Changing a minibinder against dihydrofolate reductase

The starting design is a helical minibinder of 74 residues that lays its third helix in a cleft of dihydrofolate reductase from Gammaproteobacteria. All structures and effects described here come from computer prediction, and none is measured.

Target sequence: MRYVSIIVAKSENNVIGSNGQLPWHLSEDLKKFKSITMGKPMIMGRNTFESIGKALPGRKNIILTRNLNYSAENVCIVNTIEKAIEACGEHKEIMIIGGGEIYKAFLGITNRLYLTNVDIEIEGDVFFPEINLSHWNLISREDYPRTTQRNIGFNMEILERC

Starting binder: QKYSKAYEALQPIADKFKKLREEGKLTPEKLKELRQEFVDVIKDKMGGYNPDDAKILFFLFIQRYLGSFDSVFD

Folding the sequences together gives this model.
């Protein structure tokens, strides 16, 4: 069985990203992002790739964009979801790393979610799509509560589609 | 502990990113400049970083704090 997986951080009110809020512990996010994505193909939009600035090693980097004239070293440029999946070859798990329009485009075929849920309500203009929890099983949860060293608590969950 | 102190130094970068996005001036060149500022703060405040890790940190920082800004496939 192949996994099409989204990895994303969101607020309590489903905002992708914190509008003007200072970060919590980015080191936990970095550690999880690397361990989850290493060795797996990653599908991303062009602006997400530009924020990274290069192809990340150890992982196939696939950029989904309508601009087929876009190019960068060590990436695969595709213009359809079907071609993005095809470019992933026979890998057991495909990682969708964003941004918001990419998440929206892939959610219908996604069967695994790696969620970082930040314990904050914020105003924002980009939302992660609402999910029907009756269609998803909680596989694991790690809690990082608010402490004297961590101003904002969060948790990390893995969900799989029933 | 030292990651928390580094976050105070990152706020000006977040403010610059937000302003550029709101003004429609967020170009690949400006994004590269902000990423370099971010990397410099991380190097100064945290030490011992891997350059690829710093770029992942910048991606996570921008996506987490300023929202996702990809259009429909551009």

On that helix, the binder's Ile56, Leu57 and Phe59 rest against a hydrophobic surface that includes the target's Leu26, Leu30, Phe33 and Ile52. Binder Asp52, Asp53 and Arg64 form salt bridges with target Lys54, Lys34 and Asp29, respectively. Further along, binder Asp70 hydrogen bonds around target Thr48, and binder Asp74 pairs with target Arg46. Each mutant is built on and compared with the template, meaning the best design so far.

Is Tyr65Arg + Phe69Tyr a predicted upgrade over the template? Yes, and it becomes the new template. Binder Tyr65 lies along target Gln21 to Trp24, whereas arginine touches only Trp24. Tyr69 merely grazes target Asn47, losing the phenylalanine's backbone hydrogen bond. Both sites give up contact, but the binder's Phe38 and Leu57 now reach target Trp24, and its Met46 reaches target Leu26. That hydrophobic packing may explain the gain.

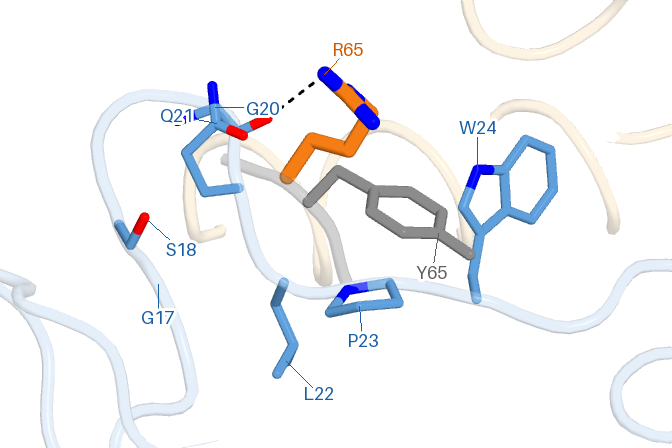
Tyr65Arg beside target Gln21 to Trp24, with the old side chain gray, the new one orange and target residues blue. Only one of the repeated predictions is pictured each time, with dashes for its possible hydrogen bonds; a bond that most other predictions lack is treated as absent in the text.

Is Gln11Leu + Ile56Leu + Asp70Glu expected to retain less affinity than the template? Yes, it retains less. Glu70 keeps the aspartate's hydrogen bonds to target Asn47, Thr48 and Gly99, and binder position 11 has little contact to lose. Leucine at binder position 56 no longer reaches target Leu56, suggesting that isoleucine's branching fits better. Two hydrogen bonds also disappear elsewhere.

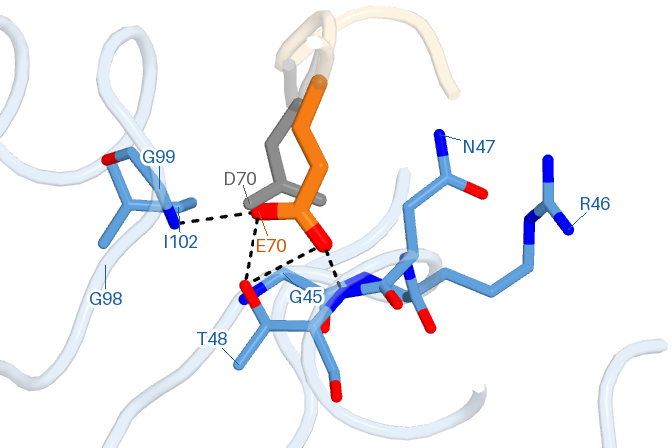
Asp70Glu among target Asn47, Thr48 and Gly99.

Does Leu57Phe + Arg65His model as a better, worse or equivalent binder? A worse one. Binder Leu57 touches target Trp24, Leu26 and Leu30, but the rigid phenyl ring reaches only Leu26. His65 leaves target Trp24 for Gly20 and Pro23, adding a backbone hydrogen bond to Gly20. Both sites thus let go of the tryptophan, a plausible cost.

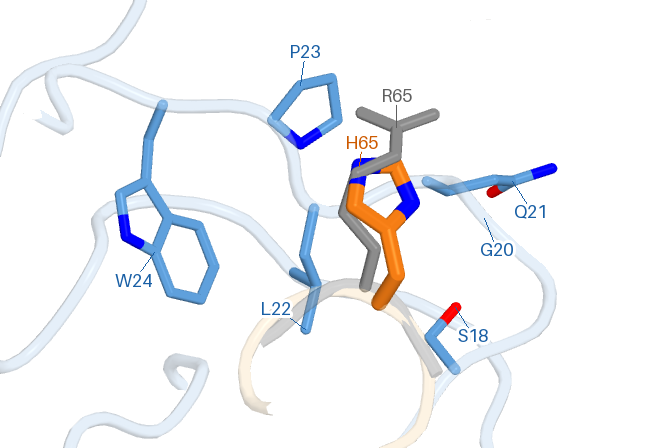
Arg65His near target Gly20, Pro23 and Trp24.

In which direction does Asp52Leu + Leu66Asn + Gly67Thr push predicted binding? Steeply downward, leaving no reliable pose. In the template, binder Asp52 lies against target Pro57, while Leu66 and Gly67 skim the target's loop around Ser18. Threonine may crowd a turn that suits glycine, and leucine removes a negative charge near target Lys54, but these effects cannot be separated.

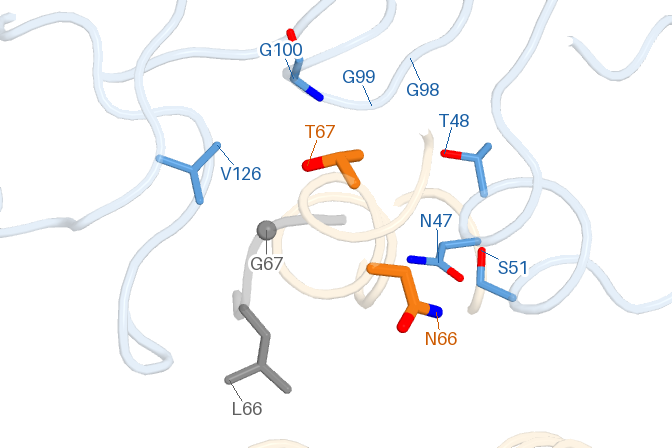
Gly67Thr and Leu66Asn overlaid on the template's pose, with target Thr48, Gly99 and Val126.

Is the target predicted to be bound better with Asp53Pro + Ile56Ala? No, far worse, and the model cannot place the binder with confidence. Proline removes the salt bridge to target Lys34 and can strain a helix. Alanine is probably too small to cover target Leu30, Phe33 and Leu56 as isoleucine does.

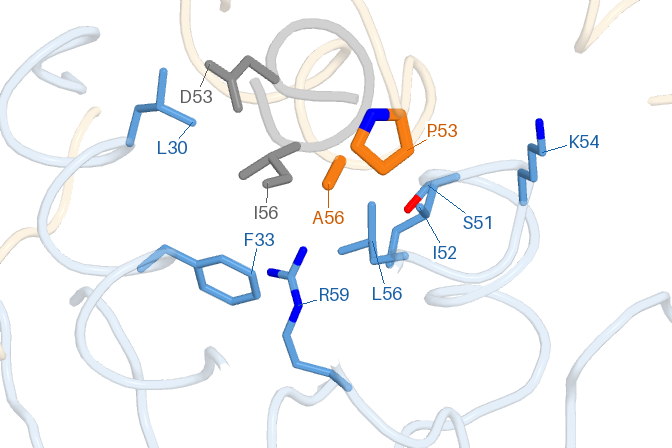
Ile56Ala and Asp53Pro overlaid on the template's pose near target Leu30, Phe33 and Leu56.

Is Glu8Lys + Tyr49Glu + Arg65Tyr an upgrade in the prediction? No, it is a downgrade. Binder position 8 makes no lasting contact either way. Glu49 loses the tyrosine's contact with target Leu30, a poor partner for a charged group. The restored Tyr65 sits on target Ser18 instead of Trp24, and binder Phe38 and Met46 lose their hydrophobic contacts.

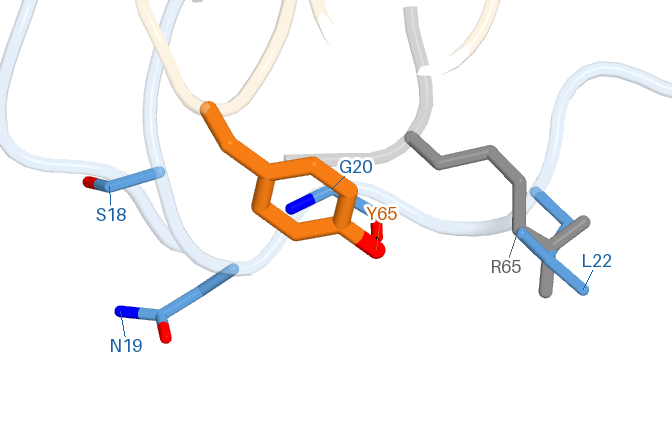
Arg65Tyr near target Ser18 and Gly20, with the old binder overlaid on the new pose.

Does Lys55Met + Phe61Leu retain less computed affinity? Yes, less. Met55 touches target Lys54 just as the lysine does. Leu61 moves from target Trp24 to Leu22 and Pro23, and binder Tyr7 and Phe38 also leave the tryptophan. Losing these aromatic partners seems to outweigh the contacts gained elsewhere.

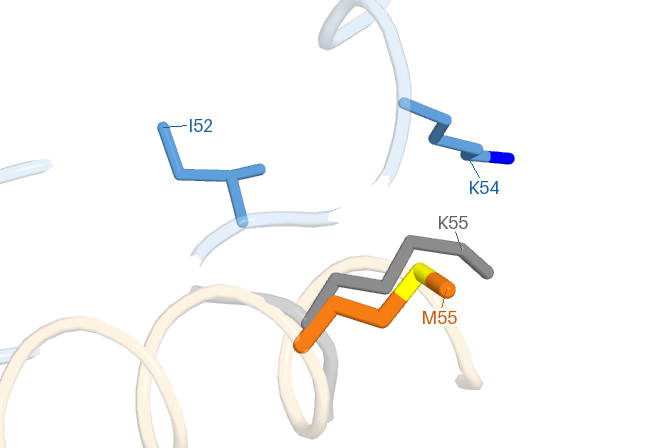
Lys55Met beside target Ile52 and Lys54.

Is Gln1Tyr + Met46Val + Gly67Gln predicted to be better, worse or equivalent? Much worse, with no dependable pose. Binder Gln1 only brushes target Thr148, so it has little to lose. Valine may be too short to reach target Leu26 as methionine does, and glutamine adds bulk where Gly67 passes target Ile16 to Ser18.

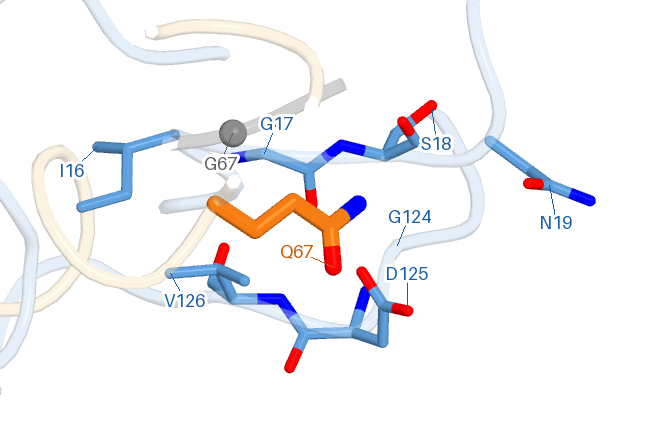
Gly67Gln overlaid on the template's pose near target Ile16, Gly17 and Ser18.

Which way does Lys55Arg + Phe59Met + Phe73Ile move modelled binding? Sharply upward, and this mutant takes over as the template. Arg55 keeps contact with target Lys54 and adds packing and a hydrogen bond to the backbone of target Ile52. Met59 meets the same target Phe33, Thr48 and Ile52 as phenylalanine, perhaps fitting more easily through its flexibility. Ile73 shifts its packing from target Arg66 to Glu101 and Ile102, while keeping the backbone hydrogen bond to Arg66. Any of the three could contribute.

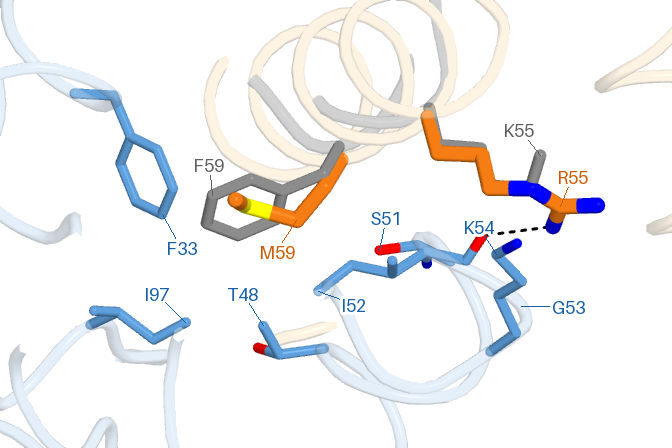
Phe59Met and Lys55Arg with target Phe33, Thr48, Ile52 and Lys54.

Should the binder hold the target better with Lys18Val + Gln63Arg + Arg64Ser? No, the prediction is far worse and yields no trustworthy pose. In the template, binder Lys18 touches target Asn19, and Gln63 hydrogen bonds to the backbone of target Ile97. Binder Arg64 does more, pairing with target Asp29, bonding to the Pro23 backbone and lying against Ala9, Leu22 and Trp24. Serine has neither that reach nor that charge, making it the likeliest cause.

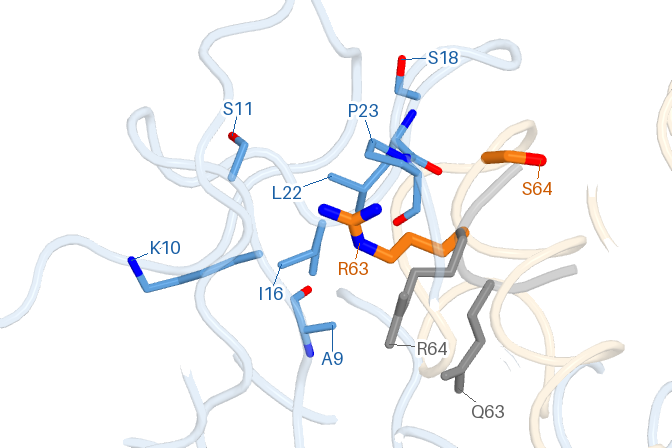
Arg64Ser and Gln63Arg overlaid on the template's pose near target Ala9, Leu22 and Pro23.

Does Arg64Ser + Ser68Lys compute as an upgrade? No, it is a severe downgrade, again without a settled pose. Binder Ser68 hydrogen bonds to target Asp125, and lysine could in principle pair with that acid. Any such benefit apparently fails to make up for removing the arginine and its salt bridge.

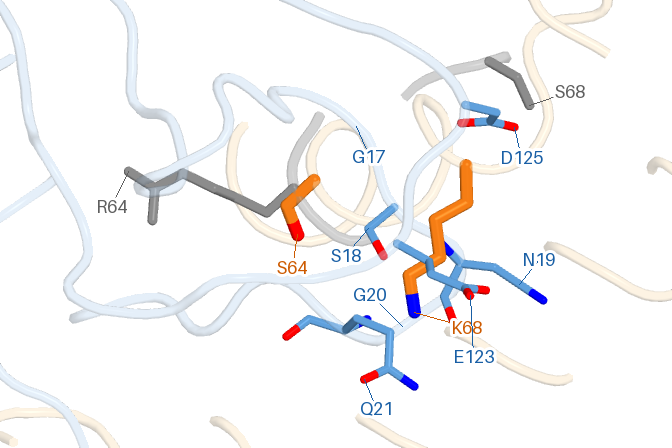
Arg64Ser and Ser68Lys overlaid on the template's pose near target Ser18 and Asp125.

Is Leu10Arg + Asp52Glu + Leu66Phe predicted to retain less affinity? Yes, it holds less. The longer Glu52 trades a salt bridge with target Lys54 for one with Arg59, and Phe66 gains contact with target Asn19 and Gly20. However, Arg10 gives up the leucine's place on target Trp24, and binder Tyr7 and Phe38 leave it too. Uncovering that ring may be the main cost.

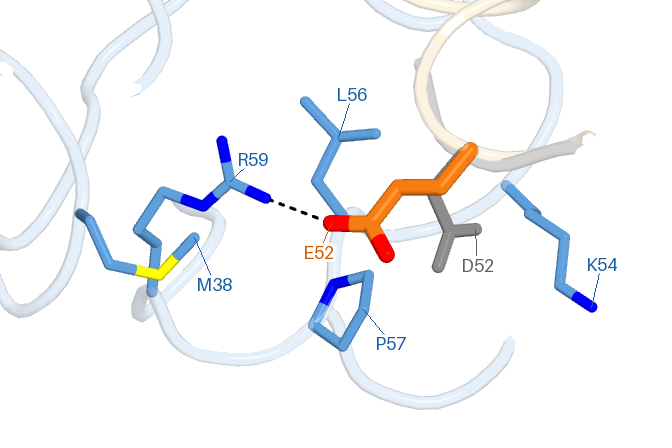
Asp52Glu with target Lys54, Pro57 and Arg59.

Does the model rate Leu60Arg + Asp70Leu + Asp74Ser as better, worse or equivalent? Worse. Arg60 gains a salt bridge with target Asp29 and touches Trp24 and Phe33. But Leu70 drops the hydrogen bonds to target Thr48 and Gly99, and Ser74 loses target Arg46 and Thr65. The new ion pair seems too little to replace both acidic anchors.

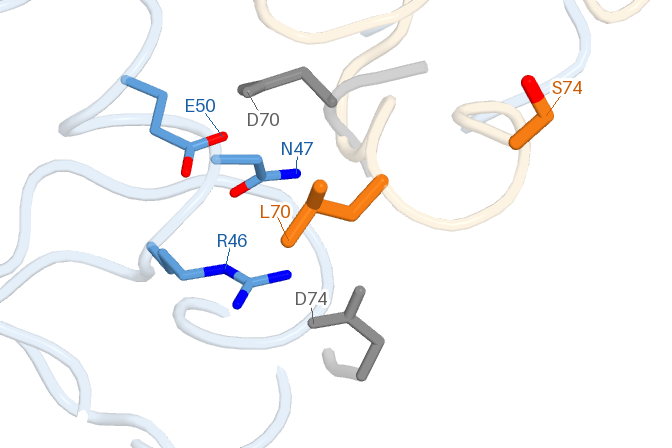
Asp70Leu and Asp74Ser near target Arg46 and Asn47, with the old binder overlaid on the new pose.

Where does Gln63Glu + Asp74Ile send predicted binding? Far downward, with the binder's placement left uncertain. Glutamate ordinarily cannot donate a hydrogen bond to the backbone of target Ile97, as glutamine can. Isoleucine cannot pair with target Arg46 or bond to Thr65 through its side chain. Both losses may matter.

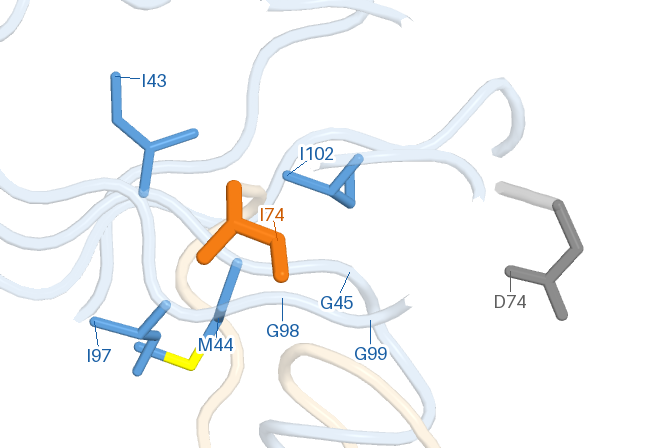
Asp74Ile overlaid on the template's pose, with target Gly45, Gly99 and Ile102.

Is binding expected to improve with Asp53Glu + Ile56Tyr + Arg64Lys? No, it is much worse, and no convincing pose emerges. Glu53 and Lys64 keep their charges but alter the geometry offered to target Lys34 and Asp29. Tyrosine may overfill the isoleucine's space by target Leu30 and Phe33, so the charge-preserving changes are not necessarily responsible.

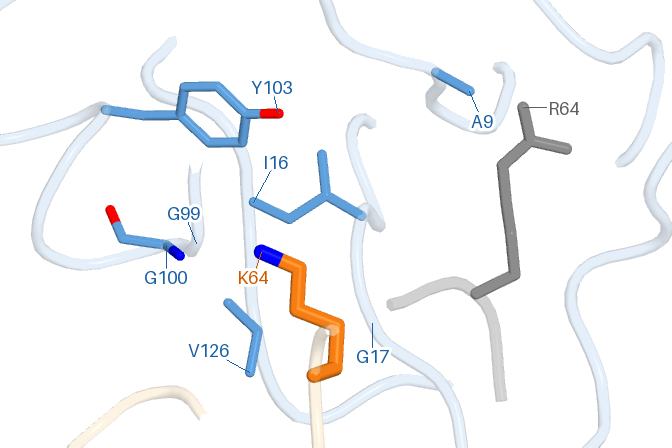
Arg64Lys overlaid on the template's pose near target Ala9, Ile16 and Tyr103.

Is Tyr49Phe + Asp52Ile + Leu66Tyr a predicted upgrade? No, it is a large downgrade with no reliable pose. Phe49 retains a ring that could meet target Leu30, and binder Leu66 has only a glancing contact with target Ser18 to lose. Ile52 removes the binder's salt bridge to target Lys54, the clearest chemical loss, though an unproven cause.

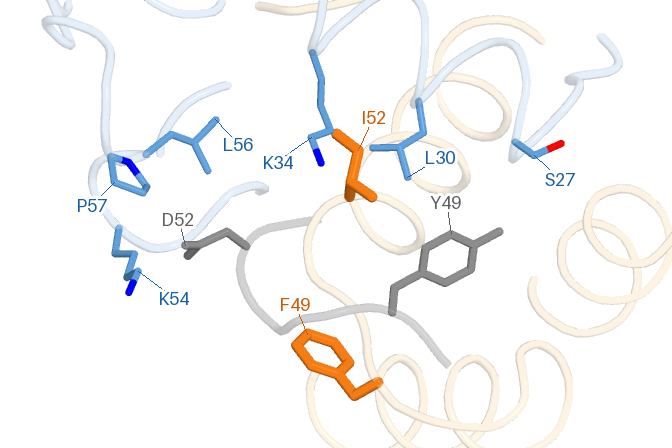
Asp52Ile and Tyr49Phe overlaid on the template's pose near target Leu30, Lys54 and Pro57.

Does Gln1His + Gln63Asn + Arg64Met retain less modelled affinity? Yes, far less. His1 makes no lasting contact, and the shorter Asn63 bonds to target Thr48 instead of Ile97. Met64 keeps only target Ala9, losing the Asp29 salt bridge and the contacts from Leu22 to Trp24. Length without charge appears insufficient here.

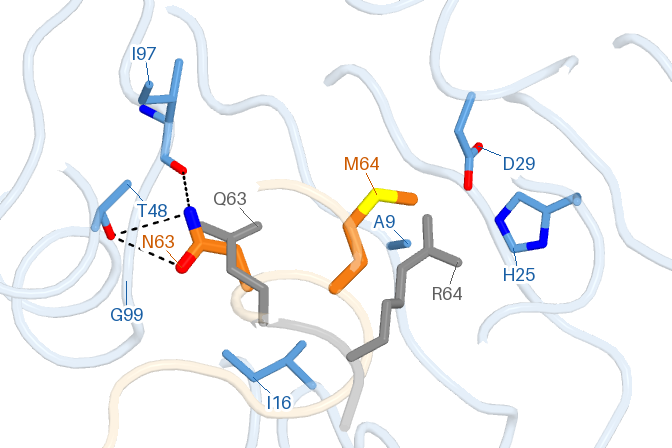
Arg64Met and Gln63Asn with target Ala9, Asp29, Thr48 and Ile97.

Is Asp53Thr + Leu57Ile + Tyr69His computed to be better, worse or equivalent? Far worse, with no confident placement. Threonine cannot form the salt bridge to target Lys34, and isoleucine reshapes the surface facing target Leu26 and Leu30. Both also suit helices less well than leucine, which may unsettle this stretch. His69 replaces a ring resting on target Asn47, with unknown effect.

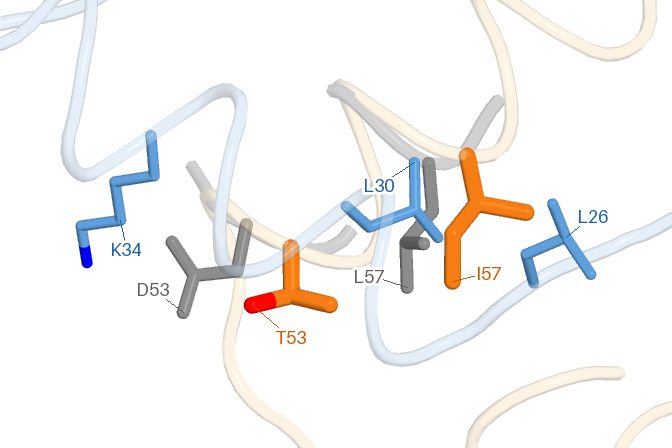
Leu57Ile and Asp53Thr beside target Leu26, Leu30 and Lys34.

In which direction does Lys45Tyr + Ile62Val + Gln63Arg push predicted binding? Upward, making it the template. Binder position 45 stays clear of the target, and Val62 touches target Ser51 as isoleucine does. Arg63 keeps the hydrogen bond to the backbone of target Ile97 and reaches Tyr103 for another, a plausible source of the gain. Its success here strengthens the suspicion that Arg64Ser spoils the earlier mutant containing both.

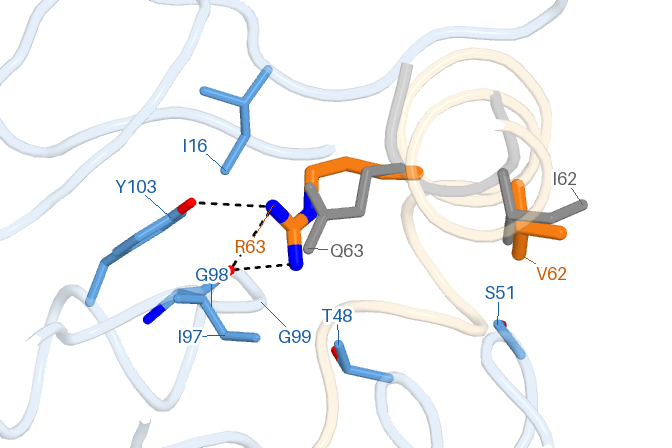
Gln63Arg and Ile62Val with target Ser51, Ile97 and Tyr103.

The best design overall carries Lys45Tyr + Lys55Arg + Phe59Met + Ile62Val + Gln63Arg + Tyr65Arg + Phe69Tyr + Phe73Ile. It is predicted to bind far better than the start, with a confidently modelled interface.

Final binder: QKYSKAYEALQPIADKFKKLREEGKLTPEKLKELRQEFVDVIKDYMGGYNPDDARILFMLFVRRRLGSYDSVID

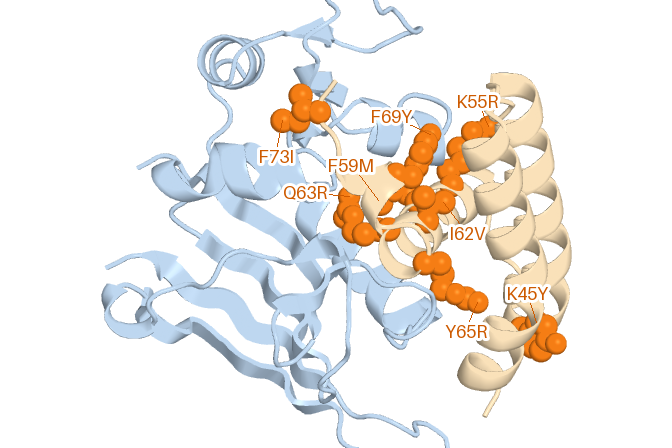
The final complex, with the target pale blue, the binder pale orange and side chains that differ from the start as orange spheres.

What does this target want from a binder? Since the changes come in groups, each preference is an inference. The predictions favor a third helix with medium-sized hydrophobic side chains, namely Ile56, Leu57 and Met59, against target Leu26, Leu30, Phe33 and Ile52. They also favor covering target Trp24 with binder Tyr7, Leu10, Phe38 and Phe61, and resting binder Ile73 on target Ile102.

Around that core, the favored binder has Arg64 for target Asp29, Arg63 for target Ile97 and Tyr103, and Arg55 for the backbone of target Ile52. Aspartates suit binder positions 53, 70 and 74, facing target Lys34, Thr48 and Arg46, and position 52, near target Lys54 and Pro57.

The predictions disfavor mutants that replace Arg64, strip those acids, reshape Ile56 or Leu57, enlarge Gly67 or pull packing away from target Trp24. A new contact elsewhere often fails to pay for such losses.